# Side-chain replacements in a minibinder against a Streptomyces nucleotidyltransferase domain-containing protein

The starting design was an 89-residue helical minibinder that set its second and fourth helices against a largely acidic surface of the target, a nucleotidyltransferase domain-containing protein from Streptomyces. All structures and binding effects described here were computed and would need confirming by experiment.

Target: MSADVAAAIDLLLTERSCEAVAAFVYGSVAAGRAGPTSDVDTFVLLARPLSDGAARELRTSFVDLQRRLGYVPDTDYPVELFTVEQVHTALTGAEVERAVKQSRSAEELGTELAESDEVEILRALLGVRLTVRHSPRLDELTALAGQVLTRHLGTASPQLHERARRVLGVRQPHSTPAGGTHNGHG

Starting design: SEKADKIREKLDEFAEKLKKIPGITKQEIVHKFILEFKDLLREDEIKDLFSLEELLQVRKLLKKAFRSENPEEAFKEAFKVAKEILAKH

This is the structural model for those sequences.
Amino acid sequence: MSADVAAAIDLLLTERSCEAVAAFVYGSVAAGRAGPTSDVDTFVLLARPLSDGAARELRTSFVDLQRRLGYVPDTDYPVELFTVEQVHTALTGAEVERAVKQSRSAEELGTELAESDEVEILRALLGVRLTVRHSPRLDELTALAGQVLTRHLGTASPQLHERARRVLGVRQPHSTPAGGTHNGHG
Amino acid sequence: SEKADKIREKLDEFAEKLKKIPGITKQEIVHKFILEFKDLLREDEIKDLFSLEELLQVRKLLKKAFRSENPEEAFKEAFKVAKEILAKH
């Protein structure tokens, strides 16, 4: 099921002549928690921006693909399209740090960050992922995202830090260290 | 009001900086300015000047601008809306 999603996305990117640096699925589909009302959260890393027209056509194709696969897409943002430079710029912003320090609850924090590209980028890079196209640049941005989250939240209380990580969907540090995962197949 | 004048001054600073950006680095700097403007909207003074709906409107325009093929023109649209909101004060 999830392997079919990644293959379908890779084919879509090829058919639309989208020269992605990297691409991956994140969110509930990548985590194996998708239900009948889930969308397919897809992140496409670009070297150069698409024209507004090309981006619109690609978004339409992603809406159609998600519906054909049995999902309920977000019709405004069915796919996240960011250049390497946009991701780097978003990761150096202060919005997440400021929102974490100012919010009084996890619900308030989630509401304040709901329309933030910085939050979406952190969720995508730091969560569980299903690879569509890999690149060493993706690994570098993922490492930067981890460093940025730690630096911006490093002065927060442990309770606030844990709340922020939960809102962002960051994987828990207490992952089982036992040999081989379920994904131990080569 | 004094709070509104502070915010208008910041908007004017953004506009002047945009005029001075060299073309080869312009898009990255404009992306940075869009995010700085989003940060400005989180300051305490903003709560007295913008309704929640007005804040969400401007933040949505800034999100579109950050993703736009032409972020400078889209950012100027966000300026215009924010200045219209500030003009009430």

On binder helix 2, His31 hydrogen-bonded to target Glu85, Leu35 lay against target Thr89, and Lys38 and Arg42 formed salt bridges with target glutamates. On helix 4, Arg59, Lys63 and Arg67 paired with acidic target residues, while Phe66 rested against target Phe82. Each design was compared with the baseline, the best design up to that point, and replacements were carried forward only when they produced a new baseline.

## K3Y

K3Y yielded a binder predicted to grip the target far less firmly than the baseline. Binder Lys3, in helix 1, had no steady target contact, yet the tyrosine variant could not be placed reliably. The contacts did not explain this.

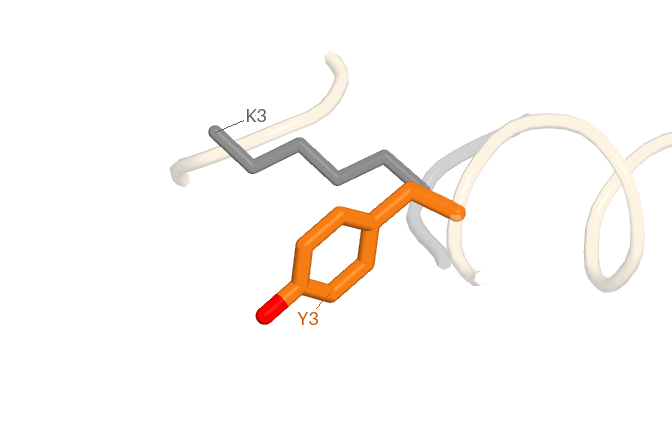
K3Y laid onto the earlier pose, with the old side chain gray and the new one orange; target residues, blue in close-ups, are too distant to appear. Throughout, dashed lines are the polar contacts of just the one model drawn; a bond that most other predictions lack is treated as absent in the text.

## K83E

K83E was estimated to leave binding about unchanged. Binder position 83, in helix 5, made no lasting target contact with either charge, and the baseline was kept.

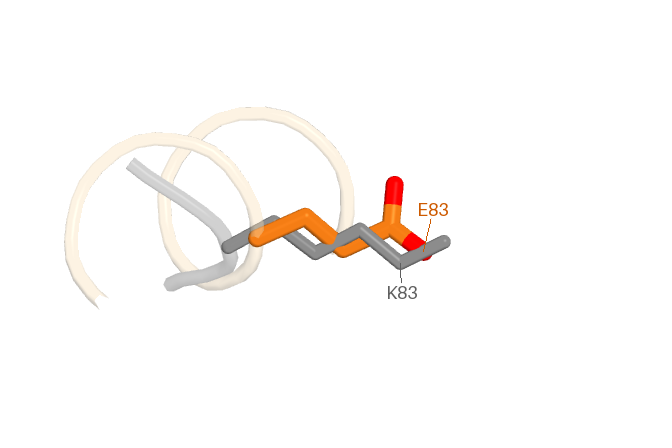
K83E, with no target residue near enough to draw.

## L35I, F66V and R67N

The modeled complex suggested that L35I, F66V and R67N greatly loosened binding. Binder Leu35 had touched target Thr89, Ala90 and Glu118. Binder Phe66 and Arg67 had both met target Phe82, with the arginine also bridging to target Glu80 and Asp117. No dependable binding arrangement remained. Losing an aromatic ring and a positive charge was a plausible cause, but no replacement was isolated.

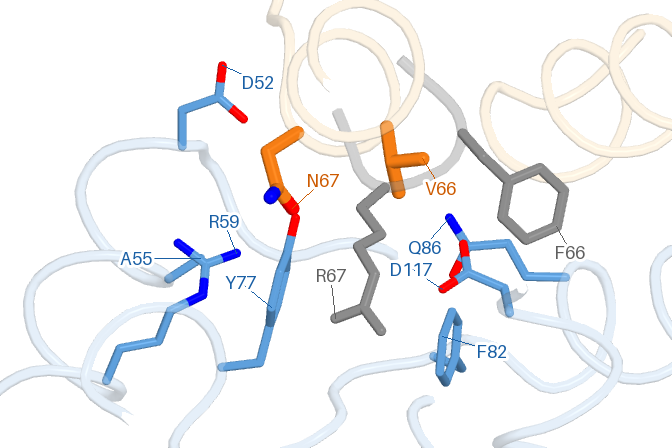
R67N and F66V on the earlier pose, near target Tyr77, Phe82, Gln86 and Asp117.

## E28K

In the computed complex, the E28K variant bound less favorably than the baseline. Binder Glu28, in helix 2, had leaned against target Glu85 despite their like charges, whereas lysine made no steady contact. Elsewhere, binder Lys47 gained a salt bridge to target Glu108, and binder Lys38 lost one to target Glu118. The lost contacts may have outweighed any relief from repulsion.

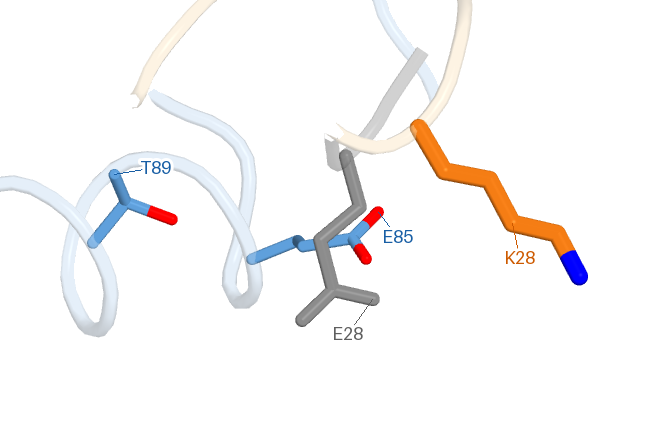
E28K beside target Glu85 and Thr89.

## K3Y, K10A and K83E

Together, K3Y, K10A and K83E were predicted to make a better binder, which became the baseline. These binder positions, in helices 1 and 5, had no steady target contact before or after, so the contacts offered no explanation. K3Y alone had been strongly unfavorable and K83E neutral, but K10A was not tried alone, and the gain could be assigned only to the combination.

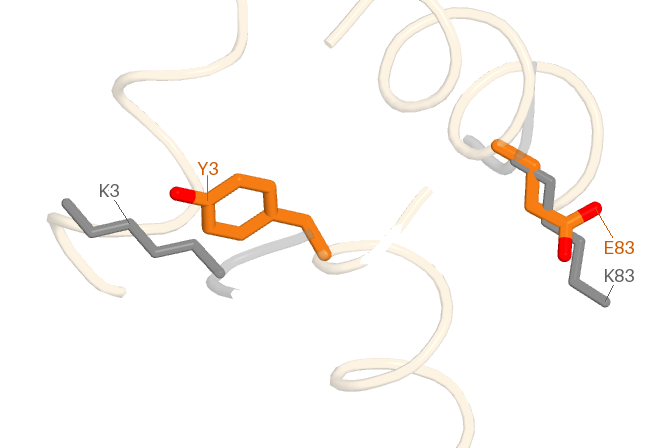
K3Y and K83E, with the old binder laid onto the new pose and no target residue in range.

## L35Q, S68L and E69M

With L35Q, S68L and E69M, the predicted hold on the target was far looser. Binder Leu35 had rested on target Thr89. In the loop after helix 4, binder Ser68 had grazed target Asp52, and binder Glu69 had hydrogen-bonded to it. The variant's position became uncertain, perhaps because polar glutamine suited the leucine's site poorly or the new hydrophobic residues disturbed the loop.

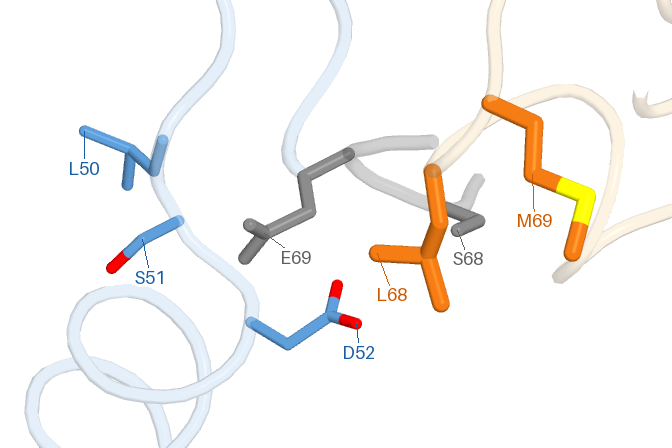
E69M and S68L on the earlier pose, beside target Leu50, Ser51 and Asp52.

## I21E, H31L and K60R

I21E, H31L and K60R gave a binder expected to grip much less firmly. Of the original binder residues, only His31 had steady contacts, hydrogen-bonding to target Glu85 and touching target Gln86. A leucine side chain cannot make that bond, which may partly explain why no credible complex emerged.

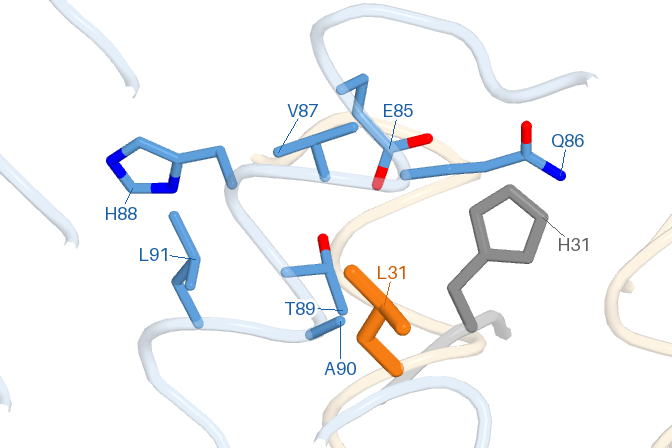
H31L on the earlier pose, facing target Glu85, Gln86 and Thr89.

## H31S, E36W and R42K

The estimate for H31S, E36W and R42K was much weaker binding. Binder His31 had bonded to target Glu85 and binder Arg42 to target Glu95 and Glu112, while binder Glu36 had no steady partner. The variant could not be positioned with confidence. Serine's short reach and lysine's smaller charged group may both have served these glutamates poorly.

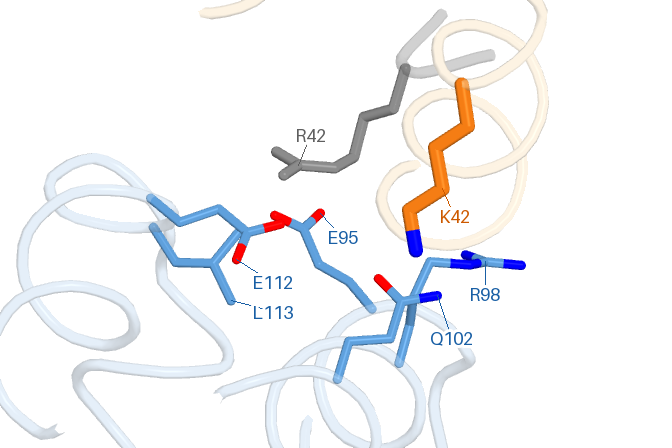
R42K on the earlier pose, near target Glu95, Arg98 and Glu112.

## R67E

Modeling indicated that R67E sharply loosened binding. Binder Arg67 had lain against target Tyr77 and Phe82 and formed salt bridges with target Glu80 and Asp117, despite the nearby target Arg59. Glutamate left no well-defined complex, probably because it turned attraction to those carboxylates into repulsion.

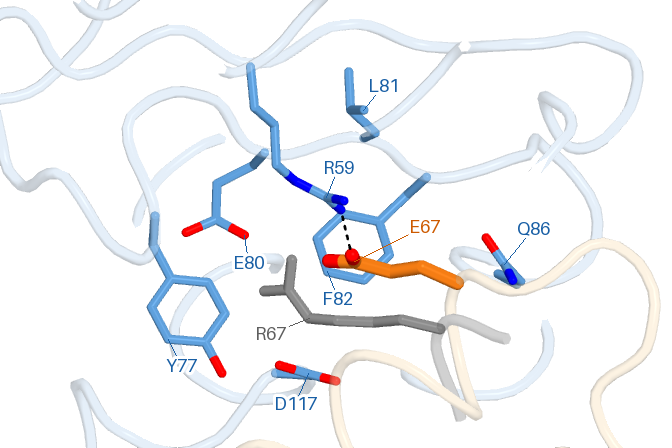
R67E among target Tyr77, Glu80, Phe82 and Asp117.

## E69R

The E69R variant was computed to bind more favorably and became the baseline. Binder Glu69 had hydrogen-bonded with target Asp52, but held a negative charge close to it. Arginine gave up those bonds and a contact with target Ser51, yet stayed against Asp52, so relief of repulsion was a likely contributor.

Elsewhere, binder Lys47 and Asp48 gained salt bridges to target Glu108 and Arg104, respectively, although the lysine also approached that positive arginine. Binder Leu35 and Lys38 lost contact with target Glu118, and binder Lys63 with target Asp117. This wider shift may also have mattered.

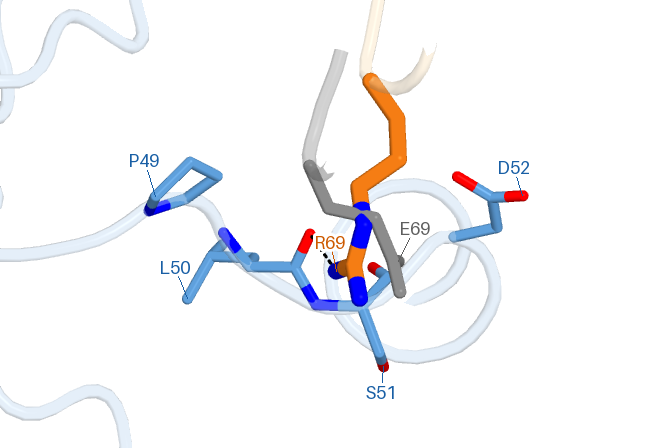
E69R beside target Pro49, Leu50, Ser51 and Asp52.

## L55Q

Against the new baseline, L55Q was predicted to make a poorer binder. Binder Leu55, in helix 4, had sat against target Thr111, and glutamine did not keep that contact, suggesting that a nonpolar side chain suited the threonine better. Binder Asp48 also lost its salt bridge to target Arg104, while binder Glu43 gained one to target Arg98.

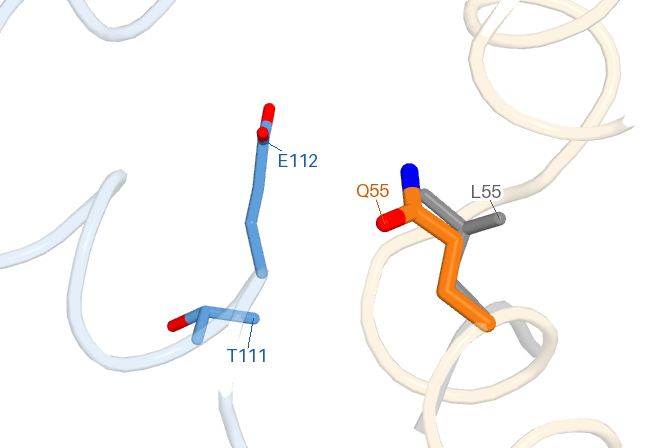
L55Q near target Thr111 and Glu112.

## D39Q, L55T and R67Y

After D39Q, L55T and R67Y, the modeled hold was far looser. Binder Asp39, in helix 2, had paired with target Arg98, binder Leu55 had touched target Thr111, and binder Arg67 had bridged target Glu80 and Asp117. The neutral replacements could not form these salt bridges, a possible reason that no reliable placement was found.

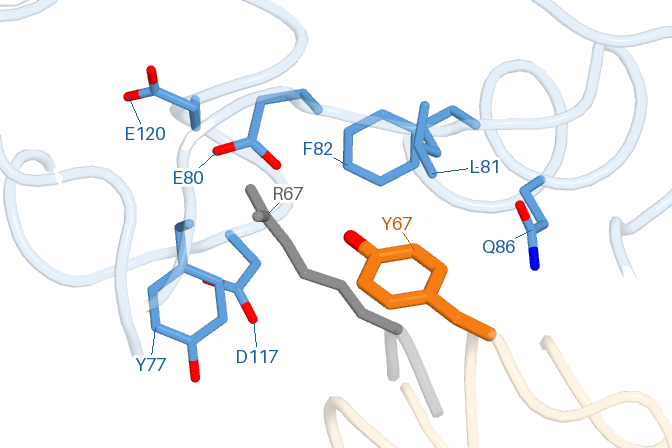
R67Y among target Tyr77, Glu80, Phe82 and Asp117.

## E28R, D48N and L52F

E28R, D48N and L52F yielded a binder predicted to grip far less firmly. Binder Arg28 kept contact with target Glu85 and added a hydrogen bond to target His88. In helix 3, binder Asn48 only brushed target Arg104, losing the salt bridge. Binder Phe52 stayed on target Thr111 but met target Glu108 instead of Glu107. Binder His31, Leu55 and Arg59 also lost their respective interactions with target Glu85, Thr111 and Glu95, suggesting a broad disturbance that could not be traced to one replacement.

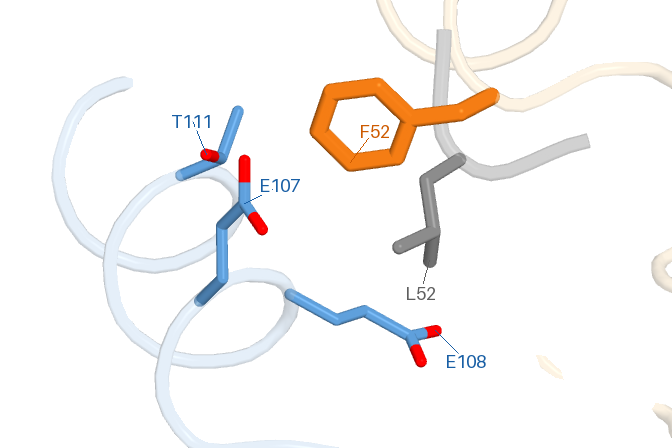
L52F beside target Glu107, Glu108 and Thr111.

## E28D, K47R and K63M

E28D, K47R and K63M were expected to weaken binding greatly. Binder Glu28 had touched target Glu85, while binder Lys47 and Lys63 had paired with target Glu108 and Glu115, respectively. The variant's binding geometry was unresolved. Methionine's lack of charge, aspartate's shorter reach or a bulkier cation near target Arg104 could each have contributed.

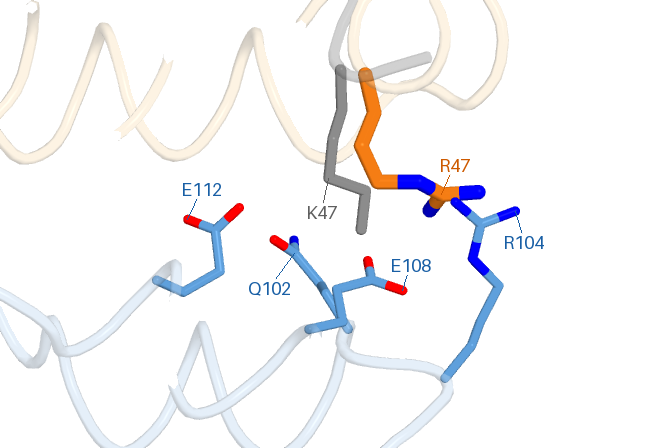
K47R on the earlier pose, near target Arg104 and Glu108.

## L35Q, D44W and L55N

The model suggested that L35Q, D44W and L55N severely loosened binding. Binder Leu35 and Leu55 had contacted target Thr89 and Thr111, respectively, and binder Asp44 had skimmed target Arg104. No convincing complex resulted, consistent with polar amides replacing the leucines poorly, although the bulky tryptophan may have played a part.

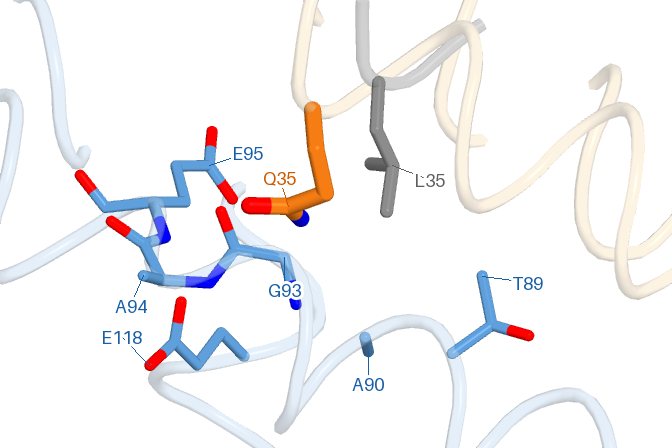
L35Q on the earlier pose, near target Thr89, Ala90 and Glu118.

## K32E, E36L and L55P

With K32E, E36L and L55P, the computed hold was much looser. Binder Lys32 and Glu36 had made only glancing contact with target Thr89 and Arg98, respectively. The variant lacked a trustworthy placement, possibly because proline both removed the leucine facing target Thr111 and distorted binder helix 4.

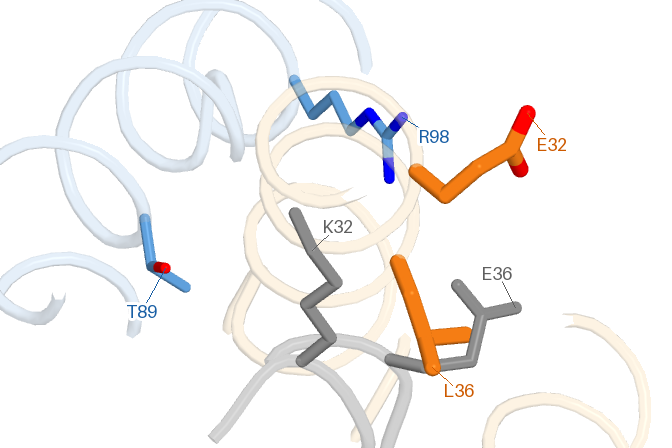
K32E and E36L on the earlier pose, with target Thr89 and Arg98.

## The final design and the target's preferences

The best design carried K3Y, K10A, E69R and K83E. It was predicted to bind far better than the starting design, and its interface was modeled with confidence.

Final design: SEYADKIREALDEFAEKLKKIPGITKQEIVHKFILEFKDLLREDEIKDLFSLEELLQVRKLLKKAFRSRNPEEAFKEAFKVAEEILAKH

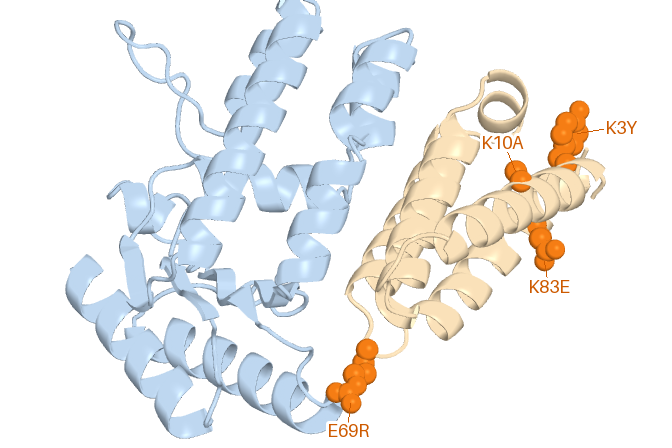
The whole final complex, with the target pale blue, the binder pale orange and side chains that differ from the start as orange spheres.

The predictions favored positive binder side chains facing the target's acidic residues. The clearest cases were Arg67, paired with target Glu80 and Asp117, and arginine over glutamate at position 69, beside target Asp52. Binder Lys38, Arg42, Lys47, Arg59 and Lys63 extended this pattern, while binder Asp39 and Asp48 matched target Arg98 and Arg104, though none was tested alone.

The predictions also favored nonpolar Leu55 against target Thr111 and, on evidence from combined replacements only, keeping binder Leu35, Leu52 and Phe66 for packing and His31 for its hydrogen bond. They disfavored reversing the charge of binder Arg67, neutralizing salt bridges, and replacing interface leucines with polar residues or proline. Charge matching alone was an incomplete guide, since binder Glu28 was preferred to lysine even beside target Glu85.